# Designing an antibody Fv against the ferric uptake regulation protein

The target was the ferric uptake regulation protein of Gammaproteobacteria.

Target sequence: MQTGRVIEEVEQRCARDQLRLTPTRRRVLELVLEADGPVKAYDLLDQLKSEQPSAAPPTIYRALEFLLEHHFIHRLETLNAFVSCFHPKHQHHGQFLICDECGTVREVAENRLSEDLARLARDADFTPTRQVLEVYGTCGKCRRRHDTG

Starting Fv, numbered sequentially along each chain: VH: EVQLVESGGGLVQPGGSLRLSCVASGLTFSDYDMSWVRQAPGKGLEWVSAIFHDGDYIYYSDSVKGRFTISRDSSMNTLYLQMDSLRVEDTAVYFCARDLPDQGGGPSMFKGQFDYWGQGTLVTVSS VL: QSVVTQPPSVSAAPGQKVTISCSGGSFFSVLNLVSWYQQLPGTAPKLLIYDNNKRLSGIPDRFSGSKSGTSATLDITGLQTGDEADYYCGTLDINSFAGVFGGGTKLTVL

Computed backbone of the complex, before any changes:
């Protein structure tokens, strides 16, 4: 249901902006939304092939290019992996804690932080359309590895 | 240490055939997408062909489609390029190159970014 | 002729900075990742920069890359005579899945 709501919003935006959300583009977006965290292009291709045996690397890259260009997904550069710009429960707040050492990504959701960022943008005469927050550091597991034993 | 060593170059007449080999060491060969890149004397780099780590996807430049065949043998850690119907313009040093893996390791999709190269093998096509 | 273009040559004195461009025009999209290679005479190319702006391990920080819109650049600061080489940009044609190289830029250090 939450994925279905996001897909309906994307379809409405595509119709309004005269963008073609082909079945493959829609399906790749669904796969990104259904993933528990960031997903790589190879994993998306494997999943898509189970339904579309003719899918090949250009199939995924063309879909990802469309979704990135129109800001439906975001690429986490350190991992070369993709996340949704739409949170199913909360509007447009991708908030990620990224470990510099092991690459673990933890998504957090805080409505107040998203609201504060939107208010700051409006106070600066800026109309926000989406937000992504990436916080880089050391996770508890990696920090514990640095402690003396 | 990662090493890529090409062989099989030589002098051949137009219309002839050659098979290039590239033996990889210091890596788990089946984890990597591989390419052939060539460089004609005094000219720039030209990508020739790529094969994915599992062999499922193969791509060629337009200049060699239908004449060249890329393949790999994971049991021998070897990449091949079968070159048929050779032309004078195929004269070049042929390099074996590894596609850069994604950060964090594991299988990658072909990105066209090459972190390890062999020293090359010269192919001369001349009457 | 490559779909990405580079100037055929650039030059500067030791200690100076040079910028080498790689112009892709409409060919460059958000998914195009640009790499940069150094090729010393008689040797294989050496990867310097990948994913537009990331340095390969062991490459000095005086080498840097960027990509903006339809163009990518390689900056080399603090030029040394050993930097005299040919430099290539590379990318992927995401429609044909073919690798693409620029025509190369000869750097002369005066």
């Amino acid at each position: 249901m939450q994925t279905g709501r996001v897909i309906e919003e994307v379809e409405q935006r595509c119709a309004r902006d005269q963008l073609r959300l082909t079945p493959t583009r829609r399906r790749v977006l669904e796969l990104v939304l259904e993933a528990d965290g960031p997903v790589k292009a190879y994993d998306l291709l494997d999943q898509l092939k189970s339904e579309q045996p003719s899918a090949a690397p250009p199939t995924i890259y063309r879909a990802l290019e469309f979704l990135l260009e129109h800001h439906f997904i975001h690429r986490l550069e350190t991992l070369n992996a993709f996340v949704s710009c739409f949170h199913p429960k909360h509007q447009h707040h991708g908030q990620f804690l990224i470990c510099d050492e092991c690459g673990t990504v933890r998504e957090v959701a805080e409505n107040r932080l998203s609201e504060d960022l939107a208010r700051l943008a409006r106070d600066a005469d800026f109309t926000p359309t989406r937000q992504v927050l990436e916080v880089y550091g050391t996770c508890g597991k990696c920090r514990r590895r640095h402690d003396t034993g | 240490e990662v090493q890529l060593v090409e062989s099989g170059g030589g002098l051949v007449q137009p219309g002839g055939s050659l098979r290039l080999s590239c033996v990889a060491s210091g890596l788990t060969f089946s984890d990597y997408d591989m390419s052939w890149v060539r460089q004609a004397p005094g000219k720039g780099l030209e990508w020739v062909s790529a094969i994915f780590h599992d062999g499922d996807y193969i791509y060629y430049s337009d200049s060699v489609k239908g004449r060249f065949t890329i393949s790999r043998d994971s049991s021998m850690n070897t990449l091949y390029l079968q070159m048929d119907s050779l032309r004078v313009e195929d004269t070049a040093v042929y390099f074996c190159a590894r596609d850069l893996p994604d950060q964090g390791g594991g299988p990658s999709m072909f990105k066209g970014q090459f972190d390890y190269w062999g020293q090359g093998t010269l192919v001369t096509v001349s009457s | 002729q490559s779909v990405v273009t580079q100037p055929p040559s650039v030059s500067a004195a030791p200690g100076q900075k040079v910028t080498i461009s790689c112009s892709g025009g409409s060919f460059f999209s958000v998914l195009n990742l640009v790499s940069w290679y150094q090729q010393l005479p008689g040797t294989a190319p050496k990867l310097l920069i990948y994913d537009n702006n990331k340095r390969l391990s062991g490459i000095p920080d005086r080498f840097s890359g960027s990509k903006s819109g339809t163009s990518a650049t390689l900056d080399i600061t603090g030029l040394q005579t050993g930097d005299e080489a040919d430099y290539y940009c590379g990318t992927l044609d995401i429609n044909s899945f073919a690798g693409v190289f620029g025509g190369g830029t000869k750097l002369t250090v005066l």

Every structure and binding effect described here was computed, so however plausible, each remains a prediction that has not been measured.

## The heavy-chain loops and their light-chain neighbours

The first round changed heavy-chain glutamine 103 to isoleucine, which was predicted to strengthen binding. Both versions of this CDR-H3 residue hydrogen-bonded to target Lys40 through the backbone, a contact that needs no particular side chain. Elsewhere, light-chain Val30 gained a backbone hydrogen bond to target Arg75. A branched, nonpolar residue may have settled the loop more favourably, though the contacts did not establish this. The variant became the current lead.

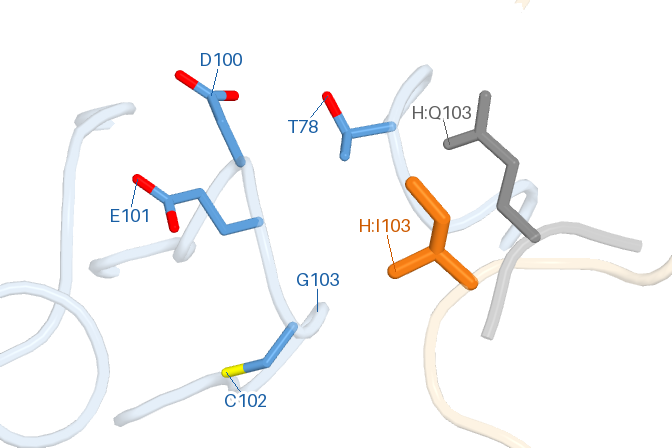
Heavy-chain glutamine 103 to isoleucine near target Thr78, Asp100 and Glu101, with the old side chain gray, the new one orange and target residues blue. Dashes in these pictures mark polar contacts in a single prediction; the text goes by what most predictions agree on, which may be fewer bonds.

Round two paired heavy-chain phenylalanine 52 to leucine with light-chain phenylalanine 97 to tyrosine. The result was a far poorer predicted binder. In CDR-H2, Phe52 had rested against target Tyr42 and Pro57, whereas leucine only grazed Pro57. In CDR-L3, Tyr97 kept the old contacts with target Pro57, Pro58 and Tyr61, but brought a hydroxyl to a largely nonpolar patch. Either looser packing or an unsatisfied polar group could have been costly, and the pair was dropped.

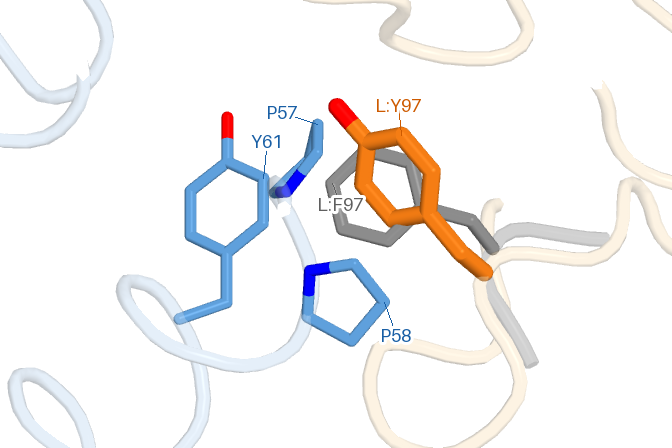
Light-chain phenylalanine 97 to tyrosine beside target Pro57, Pro58 and Tyr61.

Next came heavy-chain aspartate 102 to serine and proline 107 to leucine, both in CDR-H3, and the modelled interface deteriorated sharply. Asp102 had lain against target Asn80, which the shorter serine scarcely reached. Leu107 still met target Tyr42, as proline had, but heavy-chain Met109 lost contact with target Leu45 and Pro57, and the hydrogen bonds around Tyr42 rearranged. Proline restricts the backbone, so removing it may have reshaped the loop, although the serine could also have been responsible. Neither was kept.

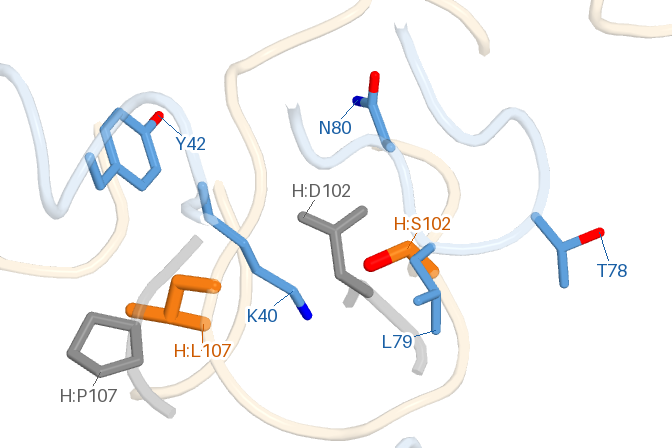
Heavy-chain aspartate 102 to serine and proline 107 to leucine, with target Lys40, Tyr42 and Asn80.

With heavy-chain tyrosine 59 to arginine, the design ranked worse than the current lead. This CDR-H2 tyrosine had only brushed target Ala56, Pro57 and Pro58, and arginine made no lasting contact at all. Nearby, heavy-chain Tyr57 lost its packing against target Leu45 and its hydrogen bond to Lys49. The ring at 59 may therefore have supported its neighbour, and it stayed.

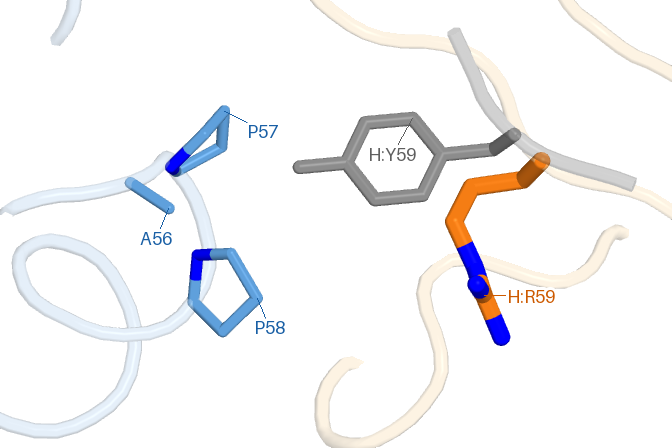
Heavy-chain tyrosine 59 to arginine near target Ala56, Pro57 and Pro58.

Round five combined heavy-chain serine 108 to valine with methionine 109 to phenylalanine, and came out behind in the prediction. Position 108 remained at the fringe of target Tyr42. Met109 had reached target Ala41, Tyr42, Leu45, Pro57 and Tyr61, and phenylalanine retained all but Leu45. A flexible chain may follow this uneven hydrophobic surface better than a rigid ring, though the branched valine could also have strained CDR-H3. Both were set aside.

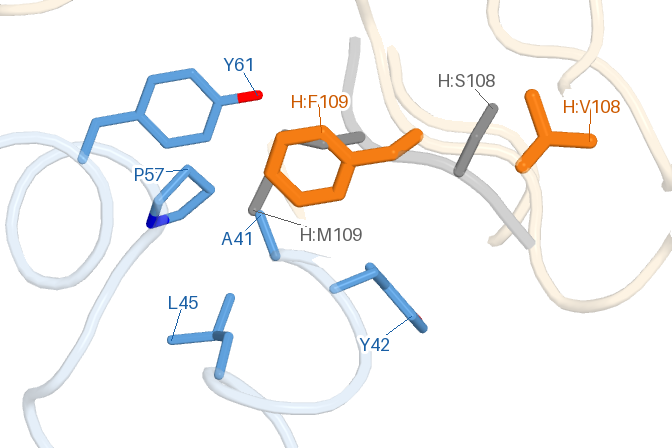
Heavy-chain serine 108 to valine and methionine 109 to phenylalanine, with target Ala41, Tyr42, Leu45, Pro57 and Tyr61.

Changing heavy-chain isoleucine 103 to glutamate together with phenylalanine 110 to tryptophan was predicted to weaken binding. Position 103 lost its backbone hydrogen bond to target Lys40, and its new negative charge lay near target Asp100 and Glu101, where repulsion was plausible. Phe110 had hardly met target Tyr61, while Trp110 made backbone hydrogen bonds to Tyr42 and Tyr61. Those added bonds were not enough to carry the pair, and the current lead stood.

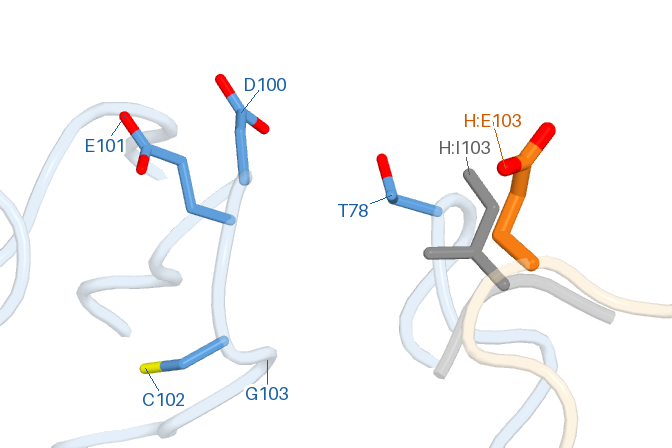
Heavy-chain isoleucine 103 to glutamate near target Thr78, Asp100 and Glu101.

The seventh round tested heavy-chain tyrosine 57 to arginine alone, and it ranked far worse. Tyrosine had done two jobs in CDR-H2, packing against target Leu45, Ala56 and Pro57 while hydrogen-bonding to Lys49. Arginine could not be placed reliably, so its contacts were unknown. Replacing an aromatic ring with a positive charge near a lysine probably suited neither job. Tyr57 was retained.

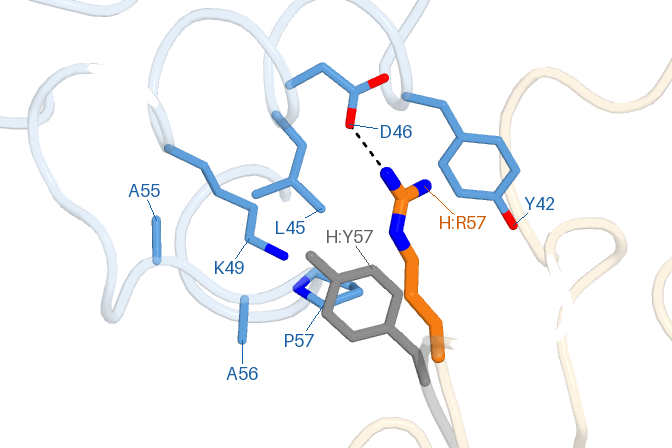
Heavy-chain tyrosine 57 to arginine, with target Leu45, Lys49, Ala56 and Pro57.

## The light-chain face and the CDR-H3 edge

Light-chain leucine 33 to isoleucine and phenylalanine 97 to valine together left predicted binding about unchanged. In CDR-L1, Leu33 had made only glancing contact with target Arg75 and Asn80, and isoleucine merely skimmed Arg75. Val97 gave up target Pro57 but held Pro58 and Tyr61, while light-chain Leu92 also came to rest on Tyr61. An aromatic ring thus seemed dispensable at 97, perhaps because neighbours compensated. The pair was not adopted.

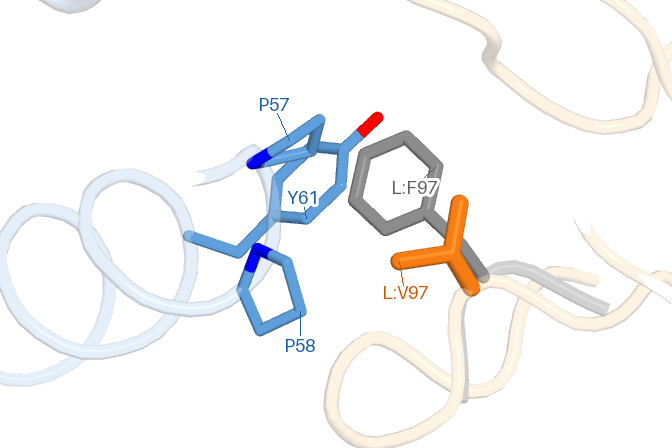
Light-chain phenylalanine 97 to valine beside target Pro57, Pro58 and Tyr61.

Light-chain valine 30 to isoleucine, in CDR-L1, ranked about the same as the current lead. Both residues leaned on target Leu68 and hydrogen-bonded to Arg75 through the backbone. The extra carbon found no new partner, suggesting that valine already covered the useful surface, and valine stayed.

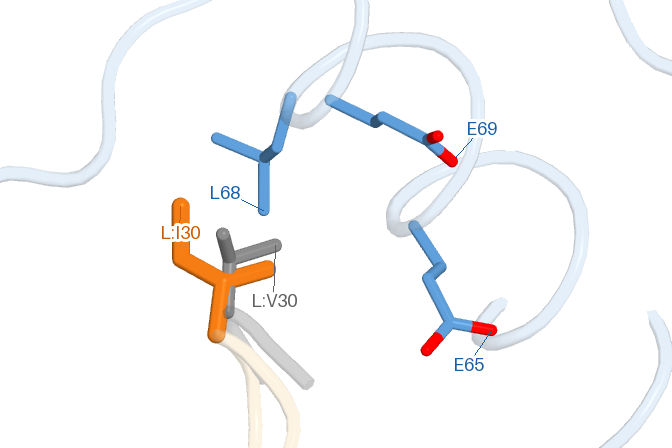
Light-chain valine 30 to isoleucine beside target Glu65, Leu68 and Glu69.

In round ten, heavy-chain isoleucine 103 to proline made no appreciable difference to the prediction. Proline preserved the backbone hydrogen bond to target Lys40 and added packing against Leu79. Along with the earlier variants, this suggested that the position favoured nonpolar character without demanding one exact shape. Isoleucine remained in the current lead.

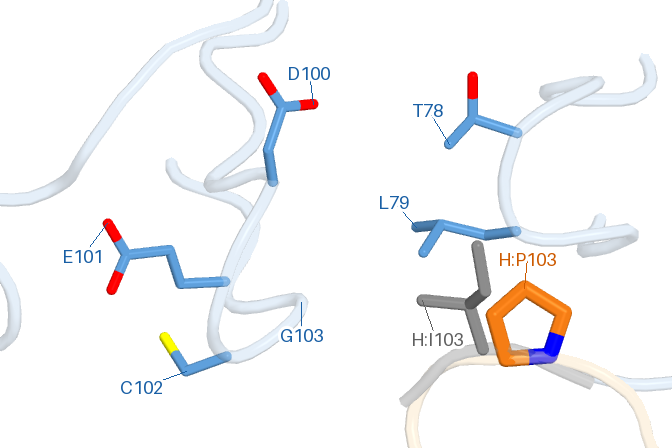
Heavy-chain isoleucine 103 to proline near target Thr78, Leu79, Asp100 and Glu101.

Light-chain leucine 31 to glutamate, combined with lysine 54 to tyrosine, gave a much poorer predicted binder. In CDR-L1, Leu31 had nestled among target Tyr61, Leu64, Glu65, Leu68 and Phe82. Glutamate kept only Leu68 of these and formed a salt bridge with Arg75. Position 54, in CDR-L2, stayed marginal to target Glu77 and Thr78 with either residue. The likelier cause was the loss of hydrophobic packing at 31, which a salt bridge may not repay, but the mutations were not tested separately. Both were discarded.

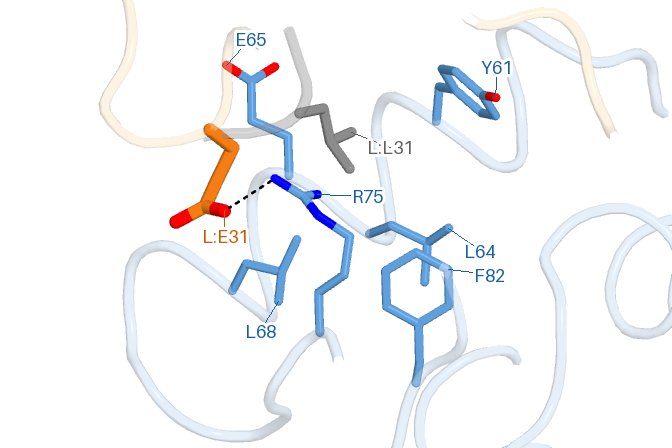
Light-chain leucine 31 to glutamate among target Tyr61, Leu64, Glu65, Leu68, Arg75 and Phe82.

## Around target Pro57, Asn80 and Arg75

Round twelve introduced heavy-chain phenylalanine 52 to isoleucine and light-chain phenylalanine 97 to methionine, and the modelled interface improved. Ile52 let go of target Tyr42 but kept Pro57, which leucine had only grazed in round two. Met97 preserved the contacts with target Pro57, Pro58 and Tyr61.

Around them, heavy-chain Asp33 packed against target Tyr42 and replaced heavy-chain Asp54 as its hydrogen-bond partner, while heavy-chain His53 gained a hydrogen bond to target Asp46. Heavy-chain Ile103 and Gly105 lost their backbone bonds to target Lys40, so those were evidently not essential. Slimmer side chains that still held Pro57 may have let the loops reseat, though neither mutation could be credited alone. This variant became the current lead.

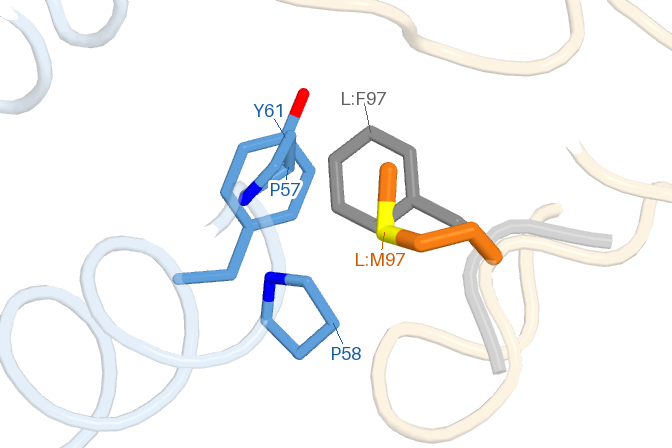
Light-chain phenylalanine 97 to methionine beside target Pro57, Pro58 and Tyr61.

For heavy-chain aspartate 102 to glutamate with serine 108 to glycine, the prediction came out roughly level. The longer Glu102 kept its packing against target Asn80 and added a hydrogen bond to it. Gly108 lost serine's contact with target Lys40 and its hydrogen bond to the Asn80 backbone, but retained the backbone-to-backbone bonds with Ala41 and Tyr42. Gains and losses may have cancelled, and the pair was not carried forward.

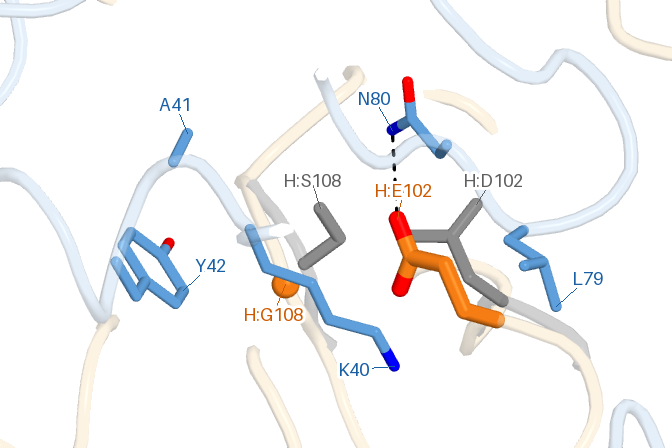
Heavy-chain aspartate 102 to glutamate and serine 108 to glycine, with target Lys40, Ala41, Tyr42 and Asn80.

Light-chain leucine 33 to methionine was predicted to bind about as well as the current lead. Either side chain lay against target Arg75. Elsewhere, light-chain Leu31 gained a backbone hydrogen bond to Arg75 and light-chain Ile94 reached target Arg62, while light-chain Lys54 lost its salt bridge with target Glu77. Position 33 appeared tolerant of similar nonpolar residues, and leucine was kept.

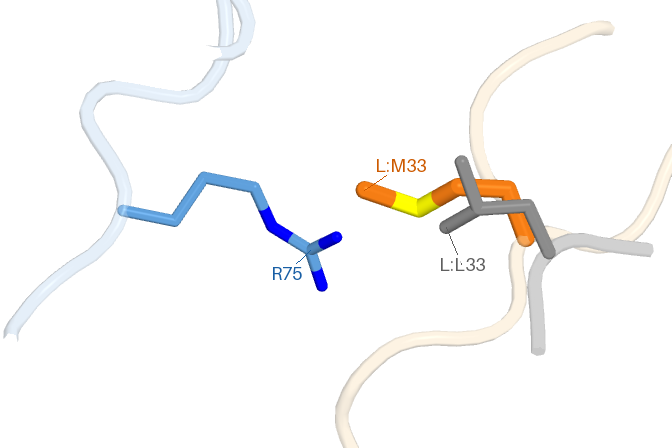
Light-chain leucine 33 to methionine beside target Arg75.

## The whole interface

The best design came from round twelve and carried heavy-chain glutamine 103 to isoleucine, heavy-chain phenylalanine 52 to isoleucine and light-chain phenylalanine 97 to methionine. It was a far better predicted binder than the starting Fv, with moderate confidence in its modelled interface.

Final Fv: VH: EVQLVESGGGLVQPGGSLRLSCVASGLTFSDYDMSWVRQAPGKGLEWVSAIIHDGDYIYYSDSVKGRFTISRDSSMNTLYLQMDSLRVEDTAVYFCARDLPDIGGGPSMFKGQFDYWGQGTLVTVSS VL: QSVVTQPPSVSAAPGQKVTISCSGGSFFSVLNLVSWYQQLPGTAPKLLIYDNNKRLSGIPDRFSGSKSGTSATLDITGLQTGDEADYYCGTLDINSMAGVFGGGTKLTVL

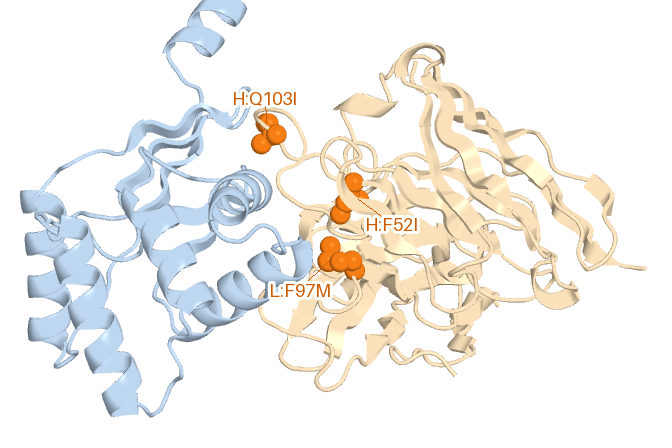
The whole final complex, with the target pale blue, the binder pale orange and side chains that differ from the start as orange spheres.

The predictions favoured close, largely nonpolar coverage of target Tyr42, Pro57, Pro58, Tyr61 and Leu68. On the heavy chain, that meant tyrosine at 57 to combine packing with a hydrogen bond to target Lys49, a supporting tyrosine at 59, and probably proline at 107 and flexible methionine at 109. On the light chain, it meant a hydrophobic leucine at 31. Heavy-chain Ile52 and light-chain Met97 were favoured as a pair around target Pro57.

At the edges, the predictions favoured isoleucine or proline at heavy-chain 103, an acidic residue reaching target Asn80 at 102, and a small residue at 108. Light-chain 30 and 33 accepted conservative nonpolar swaps. They argued against arginine at heavy-chain 57 or 59 and, less certainly because these came in pairs, against glutamate at heavy-chain 103 or light-chain 31 and against heavy-chain Leu52 with light-chain Tyr97.